# Design review: a minibinder for a HicB family antitoxin

The starting design was a helical minibinder of 94 residues that met its target through its first and fifth helices and an N-terminal loop. The target was a type II toxin-antitoxin system HicB family antitoxin from Ignavibacteriota, possibly a single domain of it. All structures and binding effects described here are computational predictions, not measurements.

Target sequence: MEYLIIIEKSKTGYSAYPPDLPGVGVTGKTKKLVLALIKEAIEFHLEDIYSSGKKIPKPKNEAATVTVKIKAA

Starting design: SPIRRKSRREAAAFLRRYARGIAEQAERDEEVSRDPEARELAERVKRAAADGSEEALRELMRANERLLEIMQEIHPRYERFAGAFRRLRERLEQ

Predicted structure:
């Protein structure tokens, strides 16, 4: 099962969160670190949902890119 | 397929890494790092994470919880970090 991850880069580092799983997020100094942390965070979160007898949320979000033409101001 | 159950040892190891990341973010965030209590809590979290003992783990959980409260009061965007921490803390306090 694959969940989309949003990675936010800022001047102070990185954060990551899965849009389909509210209340899950991690932060760290490098992209590599946050990718490892968010994977584990999601695994713990899904285990908690399952152990509570609740249905595992299905991944619903997708990412895409579009090409646009931009004229100089 | 069933979710693999992680051990208490795995959960504690992850919580230490997770809380260290929060403490380091608090130190990097200009507005959070102005708060003397937040700076002290971040240092306590890092020290407790490095210790590795059960007593240090309980100290880490107390300090990081308070640190996240301060961070959320300053920037609500930190709310999304609290859920994973709370679930891990509850699991470890069983």
């Amino acid at each position: 099962m694959e969940y989309l991850i949003i990675i936010e880069k800022s001047k102070t580092g990185y954060s990551a969160y899965p849009p389909d799983l509210p209340g899950v997020g991690v932060t760290g100094k490098t992209k590599k670190l946050v990718l490892a942390l968010i994977k584990e965070a999601i695994e713990f979160h899904l285990e908690d949902i399952y152990s509570s007898g609740k249905k595992i949320p299905k991944p619903k979000n997708e990412a895409a890119t579009v090409t646009v033409k931009i004229k100089a101001a | 397929s069933p979710i693999r159950r992680k051990s208490r040892r795995e959960a504690a190891a992850f919580l230490r890494r997770y809380a260290r990341g929060i403490a380091e973010q608090a130190e990097r965030d200009e507005e959070v790092s102005r708060d003397p209590e937040a700076r002290e809590l971040a240092e306590r979290v890092k020290r407790a994470a490095a210790d590795g003992s059960e007593e240090a783990l309980r100290e880490l959980m107390r300090a990081n919880e308070r640190l996240l409260e301060i961070m959320q009061e300053i920037h609500p965007r930190y709310e999304r970090f609290a859920g994973a921490f709370r679930r891990l803390r509850e699991r470890l306090e069983q």

Against a target helix, the binder's Phe14 lay on Leu37, Glu40, Ala41 and Phe44, while its Arg5, Lys6, Arg17 and Arg91 formed salt bridges with that helix's glutamates. Binder Tyr18 and Phe81 covered the target's strand at Val26, and binder Gln25 and Arg28 hydrogen bonded to the target loop at Thr12.

Each variant was made from the parent, meaning the best design so far, and compared with it. All mutations were in the binder.

## 1. Tyrosine 18 to arginine

The binder carrying tyrosine 18 to arginine was predicted to underperform the parent. Arginine kept both the hydrogen bond to the backbone of target Gly25 and the contact with Val26, but binder Phe14 lost target Leu37 and binder Arg5 lost its salt bridge. A flexible, charged chain may have suited this nonpolar spot less well than a ring.

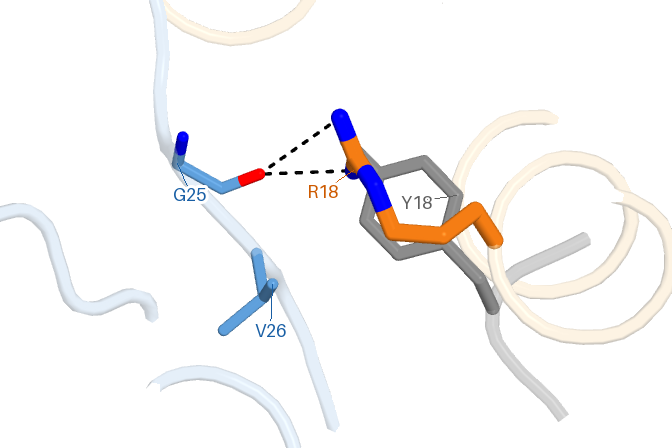
Tyrosine 18 to arginine beside target Gly25 and Val26, with the old side chain gray, the new one orange and target residues blue. Each close-up shows one of several predicted models, with close polar atoms joined by dashes; some don't hold up in repeat predictions, and the text doesn't count them.

## 2. Glycine 21 to alanine

The glycine 21 to alanine variant probably bound better, according to the prediction, and became the parent. Glycine had only grazed target Thr27, and the added methyl group also brushed Leu37. Alanine may have filled a small gap while steadying the first helix, since it favors helices more than glycine does.

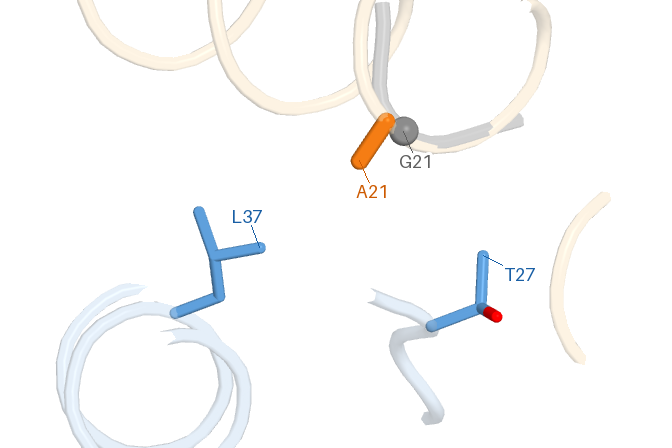
Glycine 21 to alanine near target Thr27 and Leu37.

## 3. Alanine 21 to aspartate, arginine 28 to threonine, aspartate 29 to serine

Together, alanine 21 to aspartate, arginine 28 to threonine and aspartate 29 to serine were predicted to be highly detrimental to binding. Binder Asp21 put a charge against target Thr27, and Ser29 made no lasting contact. Binder Thr28 still hydrogen bonded to target Thr12 but no longer reached Lys29, while binder Gln25 lost its bond to Thr12. The cost could not be assigned to one mutation.

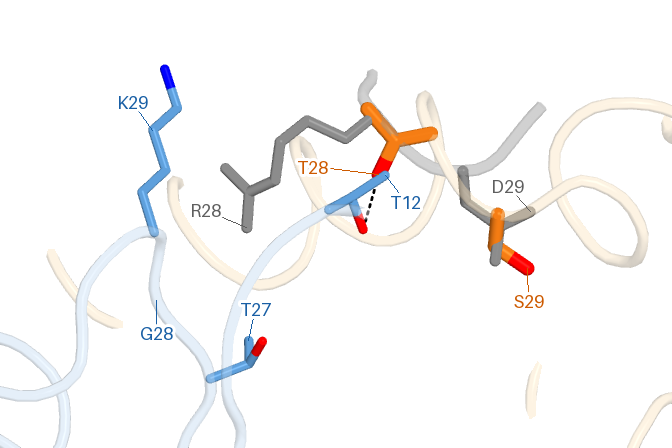
Arginine 28 to threonine and aspartate 29 to serine, with target Thr12, Thr27, Gly28 and Lys29.

## 4. Arginine 80 to asparagine

In the prediction, arginine 80 to asparagine probably left recognition of the target intact, and the parent was kept. The shorter side chain rested on target Gly23, giving up a salt bridge with Glu8 and contacts with Tyr17 and Gly25. That salt bridge apparently contributed little.

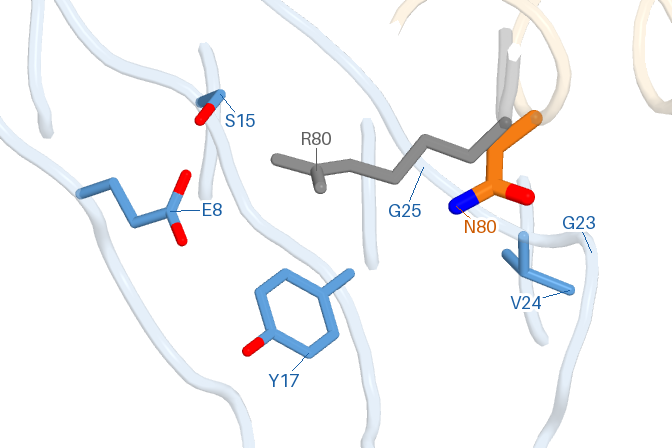
Arginine 80 to asparagine, with target Glu8, Ser15, Tyr17 and Gly23 to Gly25.

## 5. Glutamate 10 to glutamine

In the glutamate 10 to glutamine variant, predicted recognition was about the same, so the parent stayed. Both side chains merely skimmed target Phe44, which suggested that the negative charge mattered little at this peripheral position.

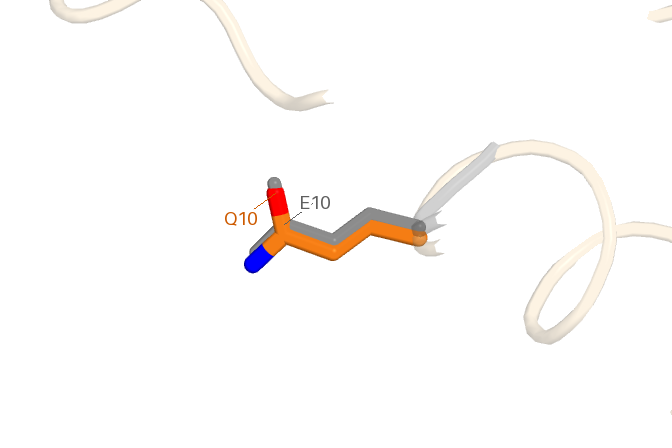
Glutamate 10 to glutamine, with no target residue close enough to draw.

## 6. Phenylalanine 14 to isoleucine, isoleucine 22 to tryptophan, phenylalanine 81 to lysine

With phenylalanine 14 to isoleucine, isoleucine 22 to tryptophan and phenylalanine 81 to lysine, the binder was predicted to fall far short of the parent. Binder Ile14 touched only target Glu40, losing Leu37, Ala41 and Phe44. Binder Trp22 leaned on target Thr27, and Lys81 traded ring packing for contacts including a salt bridge to target Glu8. The new interactions seemingly could not replace the lost nonpolar surface.

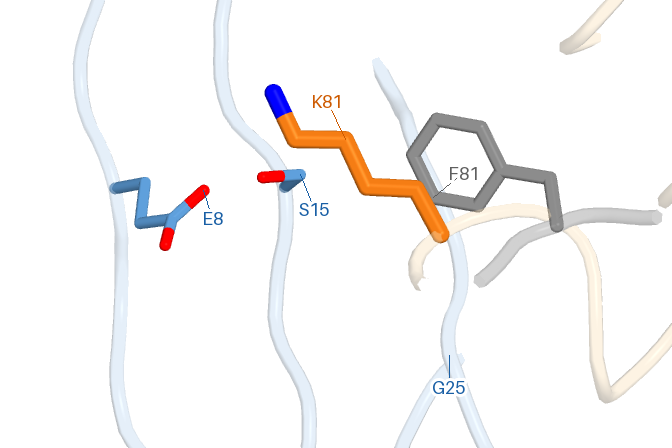
Phenylalanine 81 to lysine near target Glu8, Ser15 and Gly25, with the old binder overlaid on the new pose.

## 7. Lysine 6 to arginine

The lysine 6 to arginine variant was predicted to bind better and became the parent. Arginine preserved lysine's salt bridge to target Glu43, its contact with Phe44 and its backbone hydrogen bond to Glu47, and added a salt bridge to Glu47. Binder Arg5 also paired with target Asp48. The broad guanidinium group plausibly spanned neighboring carboxylates better than an amine could.

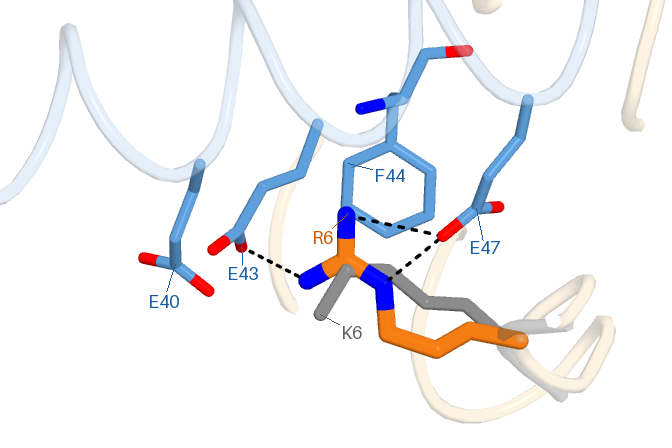
Lysine 6 to arginine beside target Glu40, Glu43, Phe44 and Glu47.

## 8. Arginine 28 to tryptophan

Arginine 28 to tryptophan was predicted to be very harmful to binding relative to the parent. Tryptophan still lay against target Thr12 and Lys29, but the hydrogen bond to the Thr12 backbone was gone. This single mutation suggested that the site needed arginine's long, flexible hydrogen bond donor, and that bulk was no substitute.

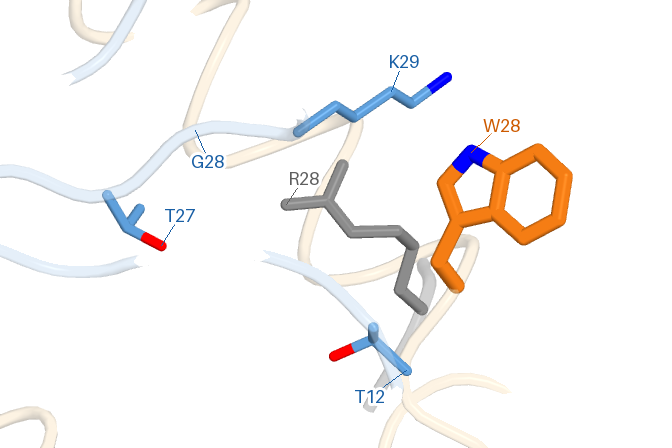
Arginine 28 to tryptophan, with target Thr12, Thr27, Gly28 and Lys29.

## 9. Asparagine 64 to leucine

As modelled, asparagine 64 to leucine probably preserved recognition, and it was not carried forward. This position in the fourth helix had no persistent target contact with either side chain.

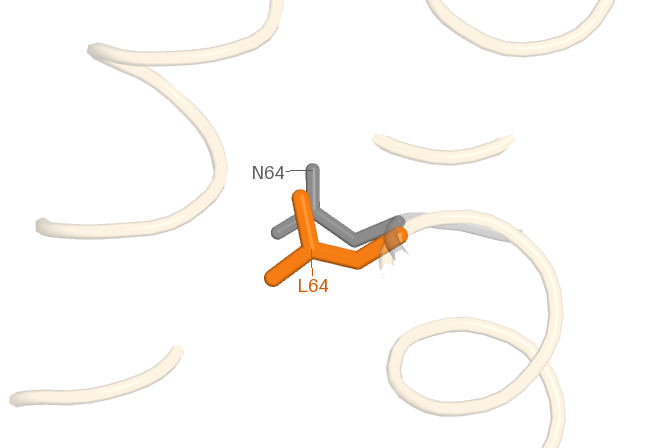
Asparagine 64 to leucine, with no target residue near enough to appear.

## 10. Phenylalanine 14 to glutamine, glutamine 25 to leucine, aspartate 29 to methionine

In the variant combining phenylalanine 14 to glutamine, glutamine 25 to leucine and aspartate 29 to methionine, predicted recognition was far poorer. No reliable binding arrangement emerged, so the new contacts were unknown. The mutations removed both the ring on the target helix and an amide that bonded to target Thr12, and either loss could have contributed.

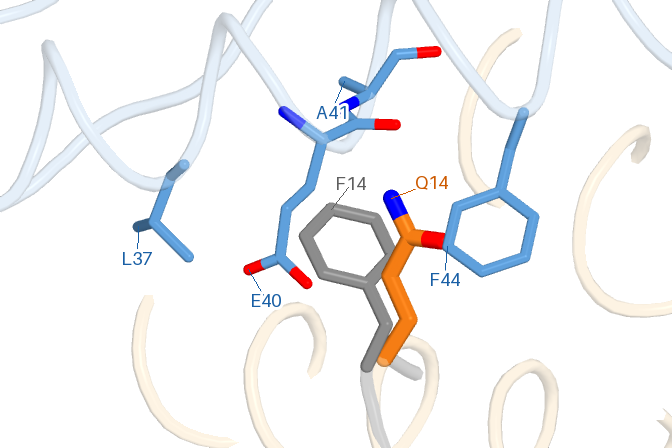
Phenylalanine 14 to glutamine, overlaid on the parent's pose, with target Leu37, Glu40, Ala41 and Phe44.

## 11. Arginine 5 to lysine, phenylalanine 14 to aspartate, arginine 28 to glycine

Carrying arginine 5 to lysine, phenylalanine 14 to aspartate and arginine 28 to glycine, the binder was expected to underperform the parent badly. Its placement on the target was again uncertain. In the parent's arrangement, binder Asp14 would have faced nonpolar residues and the like-charged target Glu40, while glycine could not have reproduced arginine's reach to target Thr12.

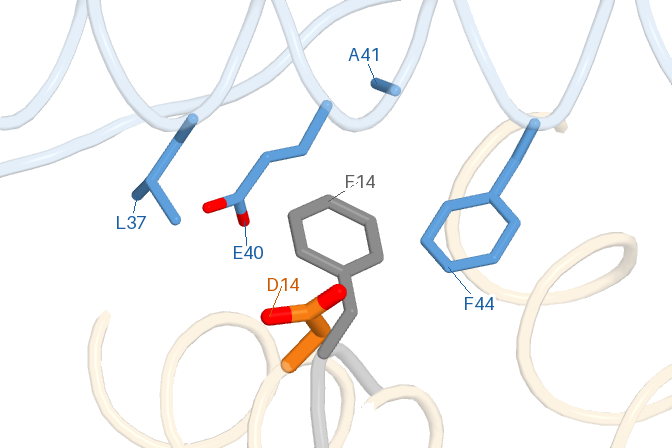
Phenylalanine 14 to aspartate, with target Leu37, Glu40, Ala41 and Phe44.

## 12. Arginine 5 to glycine, glutamate 10 to lysine, isoleucine 22 to tryptophan

The variant with arginine 5 to glycine, glutamate 10 to lysine and isoleucine 22 to tryptophan probably bound worse, by prediction. Binder Lys10 settled on target Phe44, and Trp22 on target Thr27. However, position 5 lost its bonds to target Asp48 and Ser51, and binder Ile3 came away from target Glu47, Tyr50 and Ile56. Glycine may have loosened the N-terminal loop.

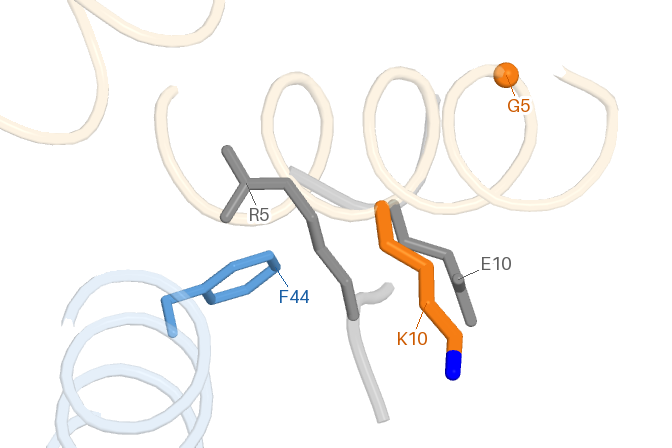
Arginine 5 to glycine and glutamate 10 to lysine, with target Phe44 and the old binder overlaid on the new pose.

## 13. Glycine 83 to aspartate, alanine 84 to threonine, arginine 87 to glycine

As a set, glycine 83 to aspartate, alanine 84 to threonine and arginine 87 to glycine were predicted to benefit binding, and all entered the parent. Binder Asp83 rested on target Gly23. Where alanine had made only glancing contact, Thr84 hydrogen bonded to the backbone of target Gly23 and Gly25. Position 87 surrendered its bonds to target Gly23 and His45. A closer fit to the glycine-rich loop may have outweighed that loss, though no mutation was tested alone.

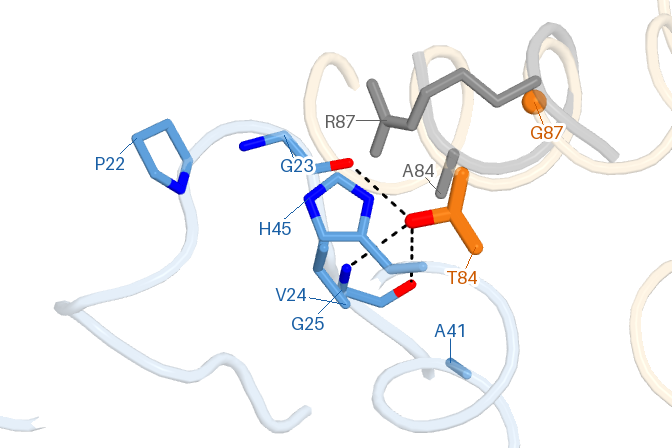
Alanine 84 to threonine and arginine 87 to glycine, with target Pro22 to Gly25, Ala41 and His45.

## 14. Arginine 5 to phenylalanine, phenylalanine 14 to tyrosine, alanine 21 to leucine

According to the prediction, arginine 5 to phenylalanine, phenylalanine 14 to tyrosine and alanine 21 to leucine probably impaired recognition. The binder adopted a different pose, with Tyr14 on target Phe44 and Glu47, and Leu21 on target Glu40 and Phe44. Position 5 lost its salt bridge to target Asp48. The larger side chains at 14 and 21 may not have fitted the original arrangement.

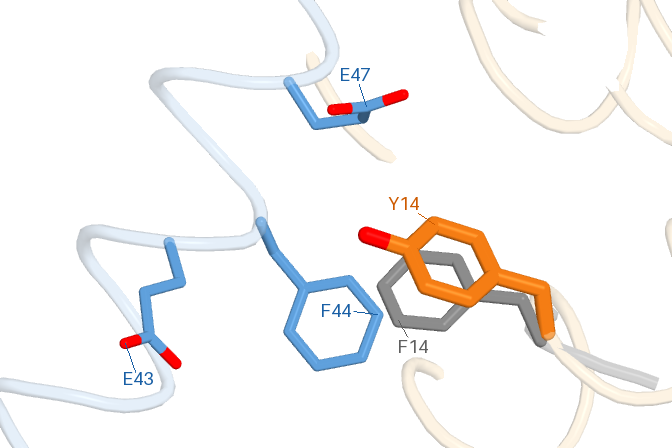
Phenylalanine 14 to tyrosine near target Glu43, Phe44 and Glu47, with the old binder overlaid on the new pose.

## 15. Alanine 11 to glutamate, phenylalanine 14 to leucine, tyrosine 18 to arginine

With alanine 11 to glutamate, phenylalanine 14 to leucine and tyrosine 18 to arginine, computed recognition was much poorer. The complex could not be modelled with confidence. The mutations introduced charges at positions that had covered target Phe44 and Val26 and shrank the side chain between them, plausibly disrupting the first helix's nonpolar face.

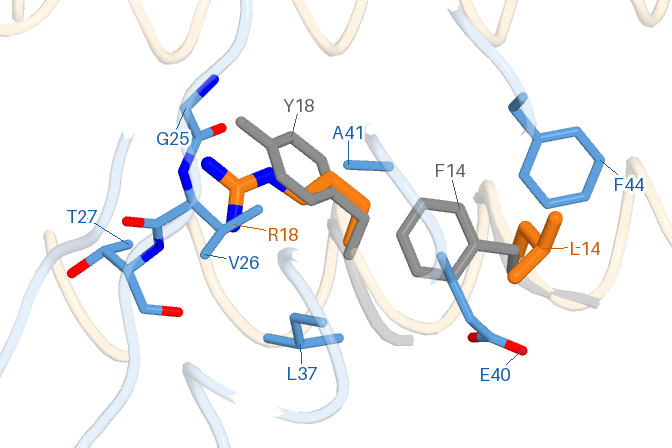
Phenylalanine 14 to leucine and tyrosine 18 to arginine, overlaid on the parent's pose, with target Gly25 to Thr27, Leu37, Glu40, Ala41 and Phe44.

## 16. Tyrosine 18 to phenylalanine, glutamate 79 to glutamine, phenylalanine 81 to leucine

The binder bearing tyrosine 18 to phenylalanine, glutamate 79 to glutamine and phenylalanine 81 to leucine was predicted to outperform the parent and replaced it. Binder Phe18 stayed on target Val26 without the hydrogen bond to Gly25. Binder Leu81 kept target Val26 and Thr27 but released Ser15 and Gly25, and position 79 remained out of contact. The contacts did not explain the gain, although they suggested that tyrosine's hydroxyl was dispensable.

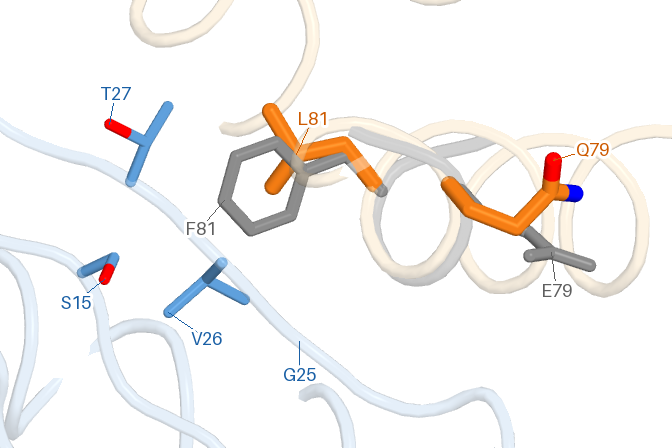
Phenylalanine 81 to leucine and glutamate 79 to glutamine, with target Ser15 and Gly25 to Thr27.

## 17. Leucine 81 to proline

The leucine 81 to proline variant was predicted to bind about equally well, and leucine was retained. Proline kept target Val26 and exchanged Thr27 for Gly25. A compact nonpolar side chain apparently sufficed, even one that often disturbs helices.

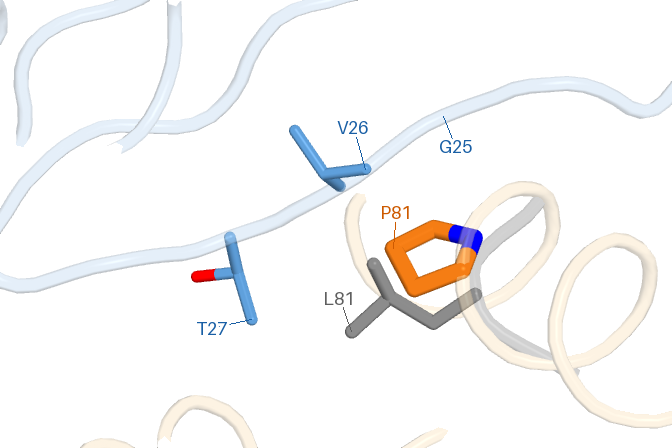
Leucine 81 to proline beside target Gly25, Val26 and Thr27.

## The best design

Variant 16 was the best overall, with a confidently modelled interface and far better predicted binding than the start. It had acquired Arg6, Phe18, Ala21, Gln79, Leu81, Asp83, Thr84 and Gly87.

Final design: SPIRRRSRREAAAFLRRFARAIAEQAERDEEVSRDPEARELAERVKRAAADGSEEALRELMRANERLLEIMQEIHPRYQRLADTFRGLRERLEQ

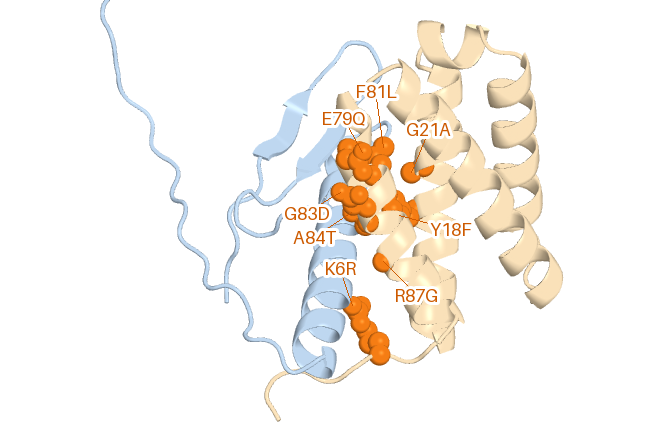
The final complex, with the target pale blue, the binder pale orange and side chains that differ from the start as orange spheres.

## What this target wants from a binder

The predictions favored a nonpolar center: phenylalanine at binder position 14 against target Leu37, Ala41 and Phe44, an uncharged ring at 18 and a nonpolar residue at 81 over target Val26, and a small alanine at 21. Every variant replacing Phe14 fared worse, although each carried other mutations too.

Around that center, they favored arginine at binder position 6 facing target Glu43 and Glu47, with Arg5, Arg17 and Arg91 also meeting the acidic helix. Binder Gln25 and Arg28 supplied hydrogen bonds to target Thr12, and Thr84, introduced alongside Asp83 and Gly87, bonded to the backbone of the target's glycine-rich loop.

The predictions argued against arginine at binder position 18 and tryptophan at 28 and, less directly, against charges at 11, 14, 21 or 81, bulk at 21, and removing the positive charge at 5. Binder positions 10, 64 and 80 tolerated the single mutations tried.